# Replacements in a helical minibinder against a phage head morphogenesis domain

The binder covered a mostly helical surface of a phage head morphogenesis domain-containing protein from Micrococcales. Nonpolar side chains formed the middle of this patch, with acidic residues and loops at its edges.

Target sequence: MTYREQIRALGEQAAEQVAAIFASWREELIDTDEAVDLLAAFIAGANSRAVALADLALAATLMQQMGVPVATLGLVPDAGDADRLHKAARTILAVPDVTLERVQRLARAEPLGAASTAFSEGVKRSPHVTGWVRSVSGSGCELCTWWARDGQVWPADHPMPTHKGCTCSQVPTEKETA

Starting binder, 67 residues: QRRRELERAMRALLRIIKRMDKKAKRALREGKDDMSADAARQFRNMIRAVRSQVKEIRRQLAELAAQ

Predicted structure:
Amino acid sequence: MTYREQIRALGEQAAEQVAAIFASWREELIDTDEAVDLLAAFIAGANSRAVALADLALAATLMQQMGVPVATLGLVPDAGDADRLHKAARTILAVPDVTLERVQRLARAEPLGAASTAFSEGVKRSPHVTGWVRSVSGSGCELCTWWARDGQVWPADHPMPTHKGCTCSQVPTEKETA
Amino acid sequence: QRRRELERAMRALLRIIKRMDKKAKRALREGKDDMSADAARQFRNMIRAVRSQVKEIRRQLAELAAQ
Repeated sequence: MTYREQIRALGEQAAEQVAAIFASWREELIDTDEAVDLLAAFIAGANSRAVALADLALAATLMQQMGVPVATLGLVPDAGDADRLHKAARTILAVPDVTLERVQRLARAEPLGAASTAFSEGVKRSPHVTGWVRSVSGSGCELCTWWARDGQVWPADHPMPTHKGCTCSQVPTEKETA
Repeated sequence: QRRRELERAMRALLRIIKRMDKKAKRALREGKDDMSADAARQFRNMIRAVRSQVKEIRRQLAELAAQ
């Protein structure tokens, strides 16, 4: 299973977990405060796993490219993730006639963004990386294809542009600046 | 600061486990039908899932302490 597939699977797992929470909330088995706390916690957990996978994937990619062992960097989720997710969950549940799909959309999208951000930070921090190119997923949209810029090599400290639900990834390369 | 955020998150999850346990016990005490048993089972399943998150937070705290 590829890194991209693993991150997508984390999003789907998070979507399944939030479905159970949403159902319990709709059945009034838990109150809104409890539902918000649970939604935020489970999505934050998915984000942490996504960051750990990004850390491992970068190390594995570099090891394959260089032919020597490469240690992980110890990448972590951004500070404030818990507060941001708590606010997002409360806002979503406050909408009249909120749907499960709306909650699941958040759960699916969050790990993708967390992994992308962590991978980008890893590319920036790694002593082995000088640049990167965008790998557009097979389901990539017109915006992602435009961002690929015909295989342009970006500097290691240039973040990859993303949108919600983006499944594009960075491929580390030698710095042959465009 | 990362450690402090993880500890705060863990405390919130432990409070949720406590509240869910009380709801599960109340459902069993007050009901003797299949719907009450189903509600208790749902609470216990959720407790199991939340405990898994606590385990993950504990693992991350251990990794930070090793740095």

All structures and outcomes here were computed, and none was confirmed by experiment.

The binder's first helix laid L13 against target A41 and I16 against target D37 and L38. Its second helix set M46 against target I21 and L38, and gathered A49, V50 and Q53 around target F42. Each design was made from, and compared with, the best so far, called the incumbent.

## Design 1: Q to R at position 60

With Q to R at position 60, the target was predicted to be engaged less well than by the incumbent. In the second helix, Q60 had only grazed target S48. The longer arginine also reached target L75 and V76, but lightly, and these nonpolar residues offered its charge no partner.

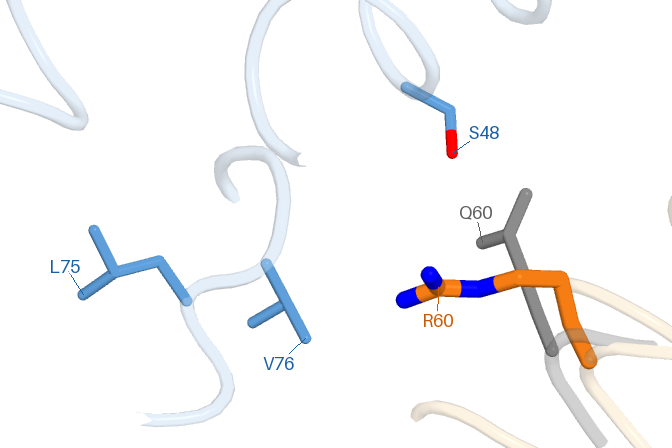
Q to R at position 60 beside target S48, L75 and V76, with the old side chain gray, the new one orange and the target's residues blue. Each close-up shows one of several predicted models, with close polar atoms joined by dashes; the description keeps to bonds found in a majority of the models.

## Design 2: I to H at position 16, Q to D at position 53

In this binder, I to H at position 16 and Q to D at position 53 sharply reduced predicted binding. No reliable pose emerged. I16 had packed against target D37 and L38, and Q53 against target F42. A polar ring and a short acid may both have suited these nonpolar contacts poorly, but their effects could not be separated.

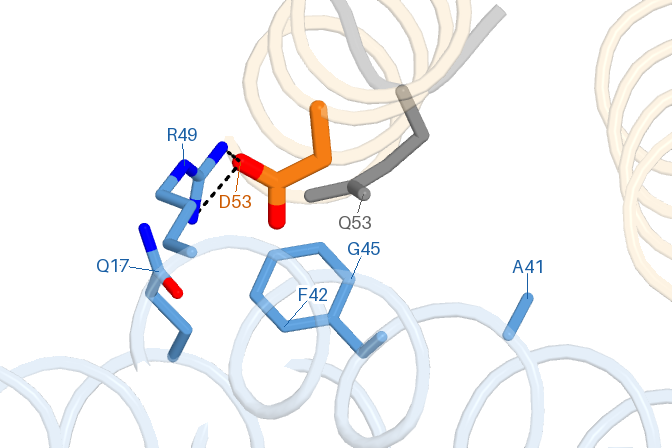
Q to D at position 53, with target A41, F42, G45 and R49.

## Design 3: E to M at position 5, Q to K at position 53

With E to M at position 5 and Q to K at position 53, the binder was expected to bind far less tightly. Its placement became uncertain. Methionine could not reproduce the hydrogen bond from E5 to the backbone of target G80, and lysine brought a charge to the position facing target F42. Either could have been responsible.

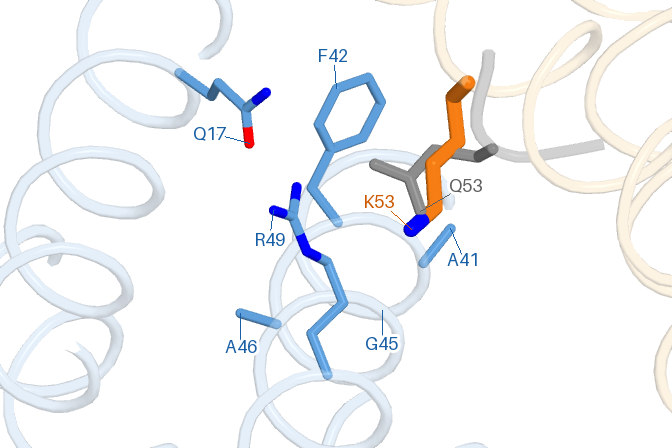
Q to K at position 53, with target A41, F42, G45 and R49.

## Design 4: R to M at position 2

For this binder, R to M at position 2 greatly hindered modelled binding. At the start of the first helix, methionine packed against target V76 and P77 as arginine had, and binder M46 gained contact with target S24. These contacts did not explain the loss, though arginine's polar tip may have mattered.

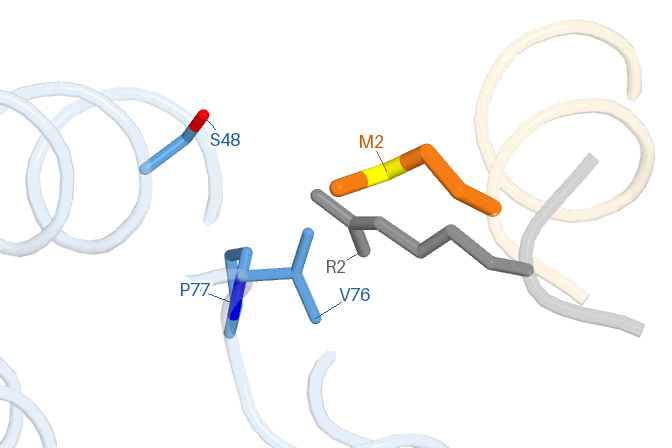
R to M at position 2, with target S48, V76 and P77.

## Design 5: I to V at position 16

Upon replacement of I to V at position 16, the complex was predicted to form far less readily. The binder had no dependable pose. Valine is only one carbon smaller, which suggested that the packing against target D37 and L38 needed isoleucine's full reach.

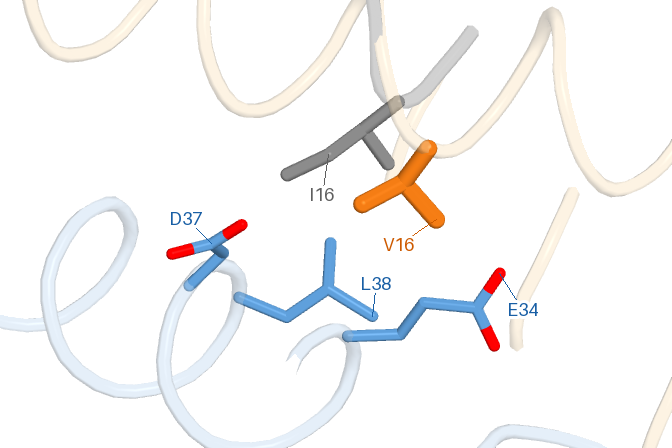
I to V at position 16, with target E34, D37 and L38.

## Design 6: R to K at position 8

With R to K at position 8, the target was predicted to be engaged about as well as by the incumbent. Lysine preserved this first-helix salt bridge to target D83, so either positive side chain appeared to serve. The incumbent kept R8.

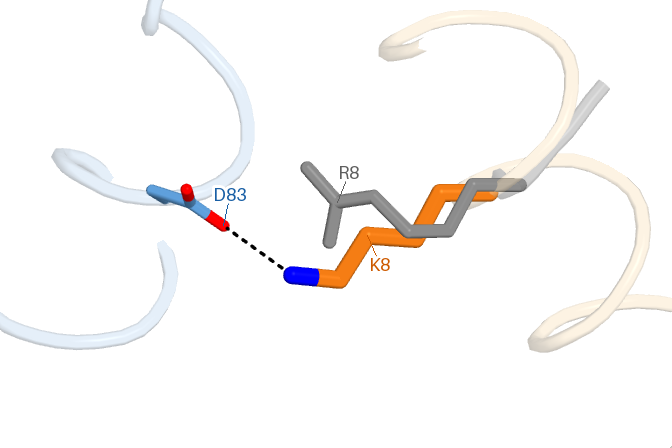
R to K at position 8, with target D83.

## Design 7: R to H at position 2

In this binder, R to H at position 2 reduced predicted binding. Histidine still lay against target V76 and P77, and binder V50 gained packing on target L38. As with methionine, covering this loop was apparently not enough, and the contacts gave no clear cause.

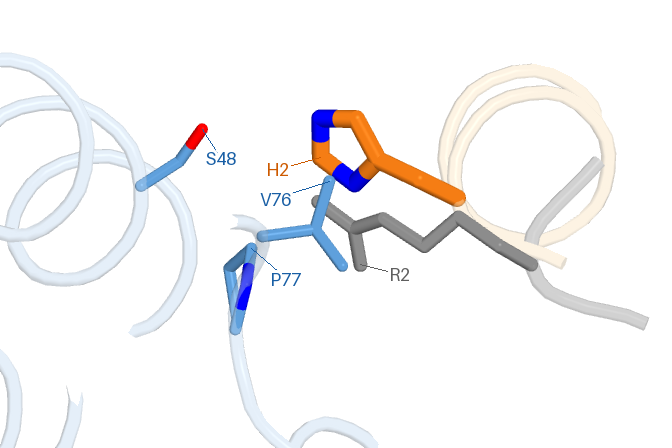
R to H at position 2, with target S48, V76 and P77.

## Design 8: M to S at position 46, E to Q at position 56

With M to S at position 46 and E to Q at position 56, the binder was expected to bind much less tightly. It could not be placed with confidence. M46 had packed against target I21 and L38, whereas E56 had only brushed target R49. Putting a small polar residue against a hydrophobic patch was the likelier cause, though it was not tested alone.

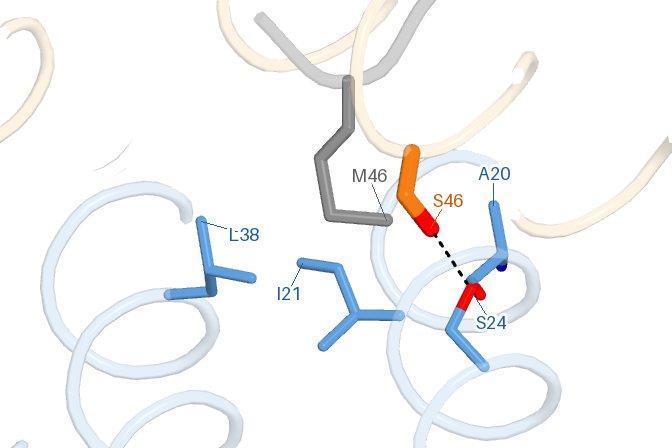
M to S at position 46, with target A20, I21, S24 and L38.

## Design 9: R to Y at position 2, K to R at position 23

For this binder, R to Y at position 2 and K to R at position 23 greatly helped predicted binding. Tyrosine kept the packing against target V76 and P77 and added a hydrogen bond to target S48. Farther along the first helix, arginine kept lysine's salt bridge to target E34 and added a hydrogen bond to the backbone of target L29. Binder I16 lost its packing on target D37.

Each replacement thus extended an existing contact, and neither could take sole credit. Both were carried forward in the new incumbent.

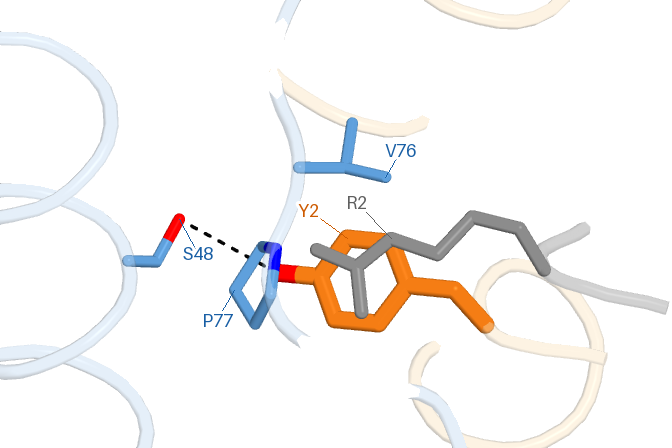
R to Y at position 2, with target S48, V76 and P77.

## Design 10: R to Y at position 19, Q to L at position 42

Upon replacement of R to Y at position 19 and Q to L at position 42, the complex was predicted to form much less readily. No trustworthy pose was found. Binder R19 had made salt bridges to target D31 and E34, while binder Q42 had hydrogen-bonded to target E27 and rested on target L29. Tyrosine lacked the charge and leucine the polar group, so both plausibly weakened the hold on this acidic edge.

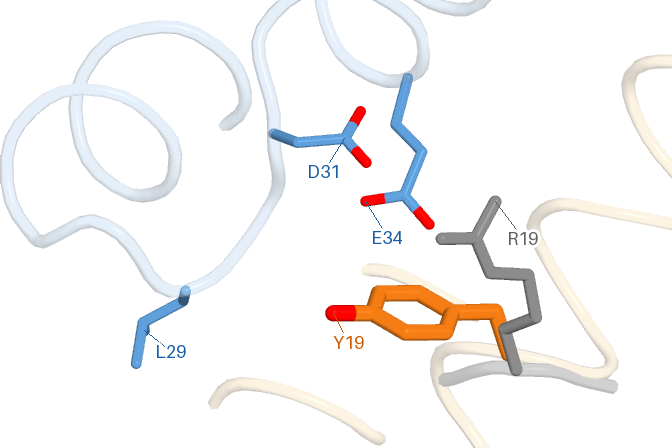
R to Y at position 19, overlaid on the incumbent's pose, with target L29, D31 and E34.

## Design 11: Y to F at position 2, A to T at position 39

With Y to F at position 2 and A to T at position 39, the target was predicted to be engaged far less well than by the incumbent. Phenylalanine still covered target V76 and P77 but had no hydroxyl to bond to target S48. Threonine, in the second helix, packed against target L29, which alanine had only grazed.

Binder Q42 shifted from target E27 and L29 to A23, and binder E5 lost contact with target A79. The result was consistent with a role for the tyrosine hydroxyl but did not isolate it.

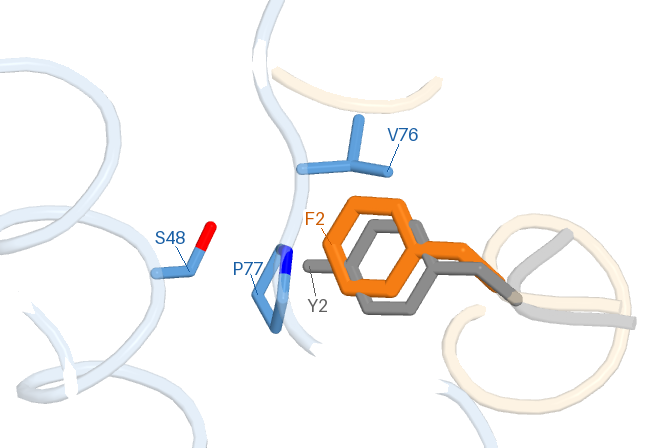
Y to F at position 2, with target S48, V76 and P77.

## Design 12: I to F at position 16, A to V at position 39

In this binder, I to F at position 16 and A to V at position 39 strongly reduced modelled binding. Phenylalanine kept isoleucine's contacts with target E34 and L38 and reached target I30, as binder M46 now did too. Valine, like alanine, only skimmed target L29, and binder Q42 lost its hydrogen bond to target E27. The added bulk at either position may have disturbed the fit.

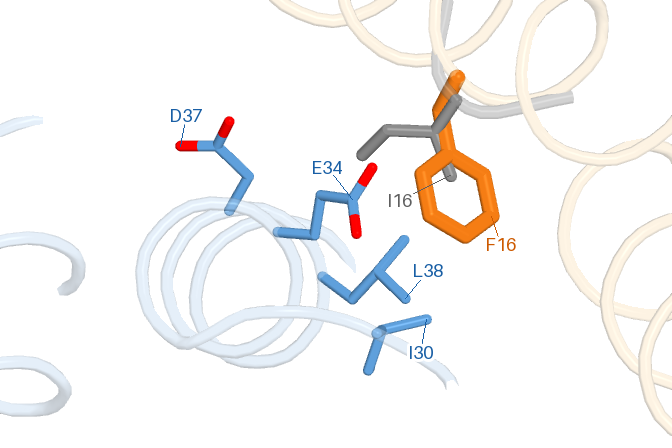
I to F at position 16, with target I30, E34, D37 and L38.

## Design 13: M to L at position 46

With M to L at position 46, the binder was expected to bind more tightly. In the incumbent, methionine had made only glancing contact with target A20, I21, S24 and L38. Leucine packed against A20 and I21, perhaps because its compact, branched shape fitted this patch better.

Binder I16 regained target D37, M20 met target I30, and M35 met target L29, while binder Q42 lost its contacts with target E27 and L29. This design became the incumbent.

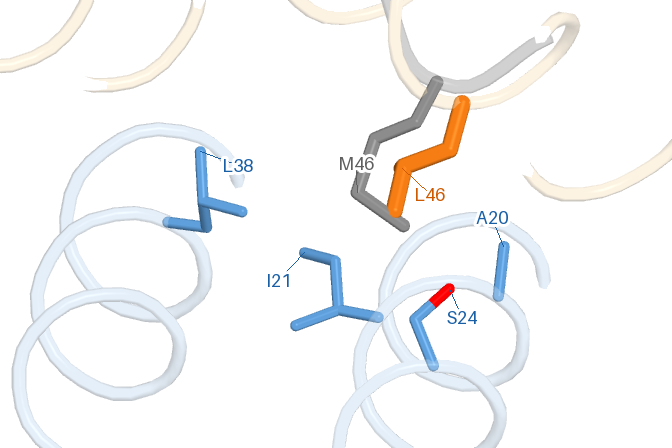
M to L at position 46, with target A20, I21, S24 and L38.

## Design 14: E to F at position 5

For this binder, E to F at position 5 severely hindered predicted binding. Glutamate had packed against target A79, G80 and A82 and hydrogen-bonded to the backbone of G80. Phenylalanine lay against target A44 and A82 instead. Nonpolar packing seemed a poor substitute for a polar grip on that loop.

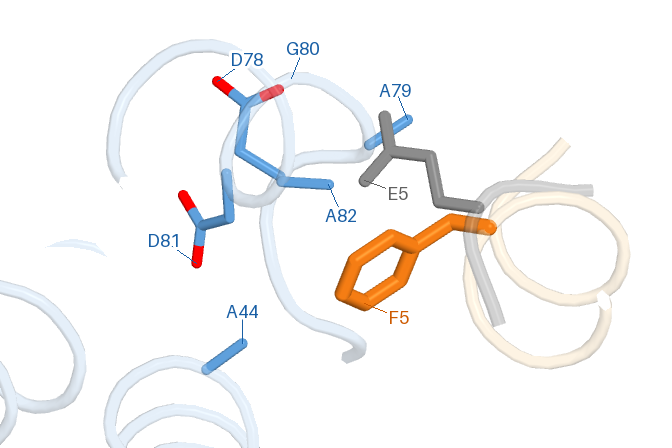
E to F at position 5, with target A44, A79, G80 and A82.

## Design 15: Q to T at position 42

Upon replacement of Q to T at position 42, the complex was predicted to form about as readily. Binder Q42 no longer had a stable contact to lose, and threonine's new packing on target A20 brought no clear benefit. The incumbent was retained.

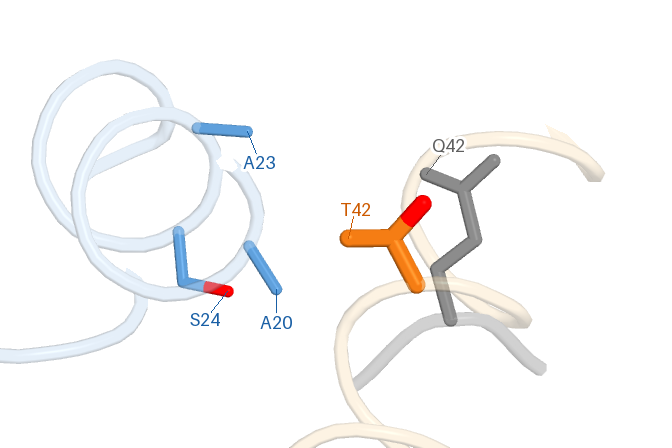
Q to T at position 42, with target A20, A23 and S24.

## Design 16: E to A at position 56

With E to A at position 56, modelled engagement of the target roughly matched the incumbent's. Glutamate had only brushed target R49, and alanine made no lasting contact. The nearby opposite charges had apparently contributed little, which also pointed toward position 46 as the cause in design 8. The incumbent stood.

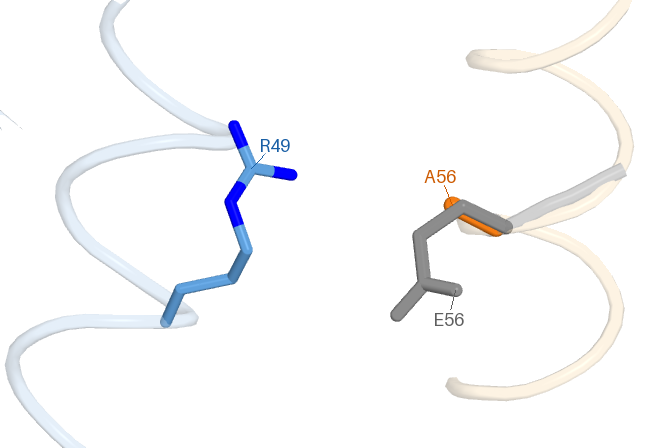
E to A at position 56, with target R49.

## Design 17: I to H at position 16, L to W at position 46

In this binder, I to H at position 16 and L to W at position 46 greatly reduced predicted binding. The pose became unreliable. Histidine replaced the isoleucine packed against target E34, D37 and L38, and tryptophan may have been too large for leucine's place against target A20 and I21. Their shares of the loss were unknown.

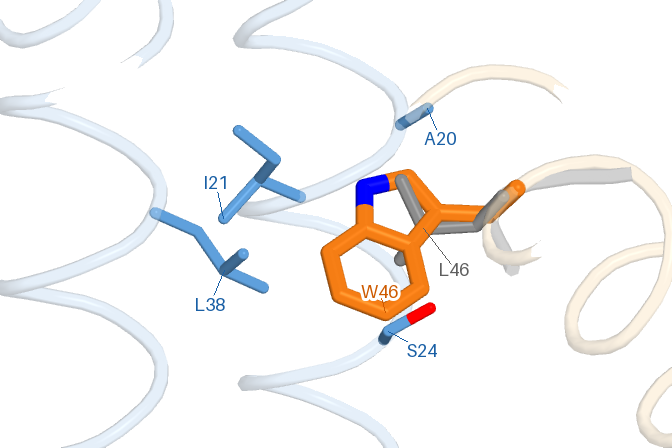
L to W at position 46, overlaid on the incumbent's pose, with target A20, I21, S24 and L38.

## The final design

The best overall was design 13, which carried R to Y at position 2, K to R at position 23 and M to L at position 46. It was predicted to bind far better than the starting binder, with a confidently modelled interface.

Final binder: QYRRELERAMRALLRIIKRMDKRAKRALREGKDDMSADAARQFRNLIRAVRSQVKEIRRQLAELAAQ

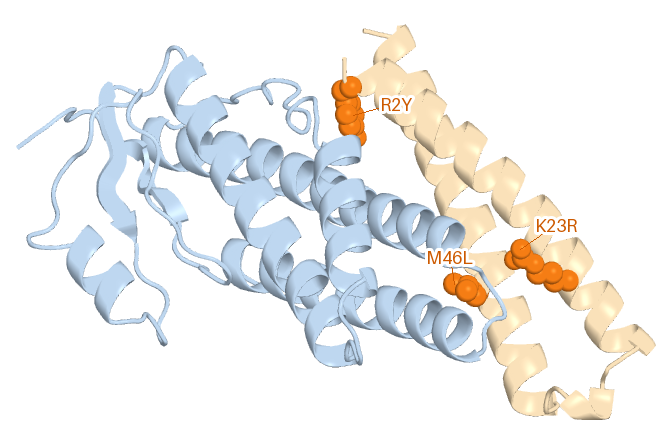
The whole final complex, with the target pale blue, the binder pale orange and the side chains that differ from the start as orange spheres.

## What the predictions favored for this target

In the middle of the interface, the predictions favored medium-sized aliphatic side chains: binder I16 against target E34, D37 and L38, and binder L46 against target A20 and I21. Binder L13 covered target A41, F43 covered target L29, and A49, V50 and Q53 surrounded target F42. Of these five, only Q53 was varied.

At the edges, they favored side chains that made specific polar contacts. Binder Y2 covered target V76 and P77 while bonding to S48, and binder E5 held the backbone of target G80. Binder R19 paired with target D31 and E34, and R23 with E34 and the backbone of target L29. The gain from Y2 and R23 was seen only jointly. Lysine at binder position 8, threonine at 42 and alanine at 56 were tolerated.

The clearest replacements to avoid, each tested alone, were valine at 16, methionine or histidine at 2, phenylalanine at 5 and arginine at 60. Paired replacements also cautioned against rings at 16, serine or tryptophan at 46, a charge at 53 and loss of the charge at 19. Extra contacts did not by themselves improve predicted binding; shape and polar partners appeared to matter more.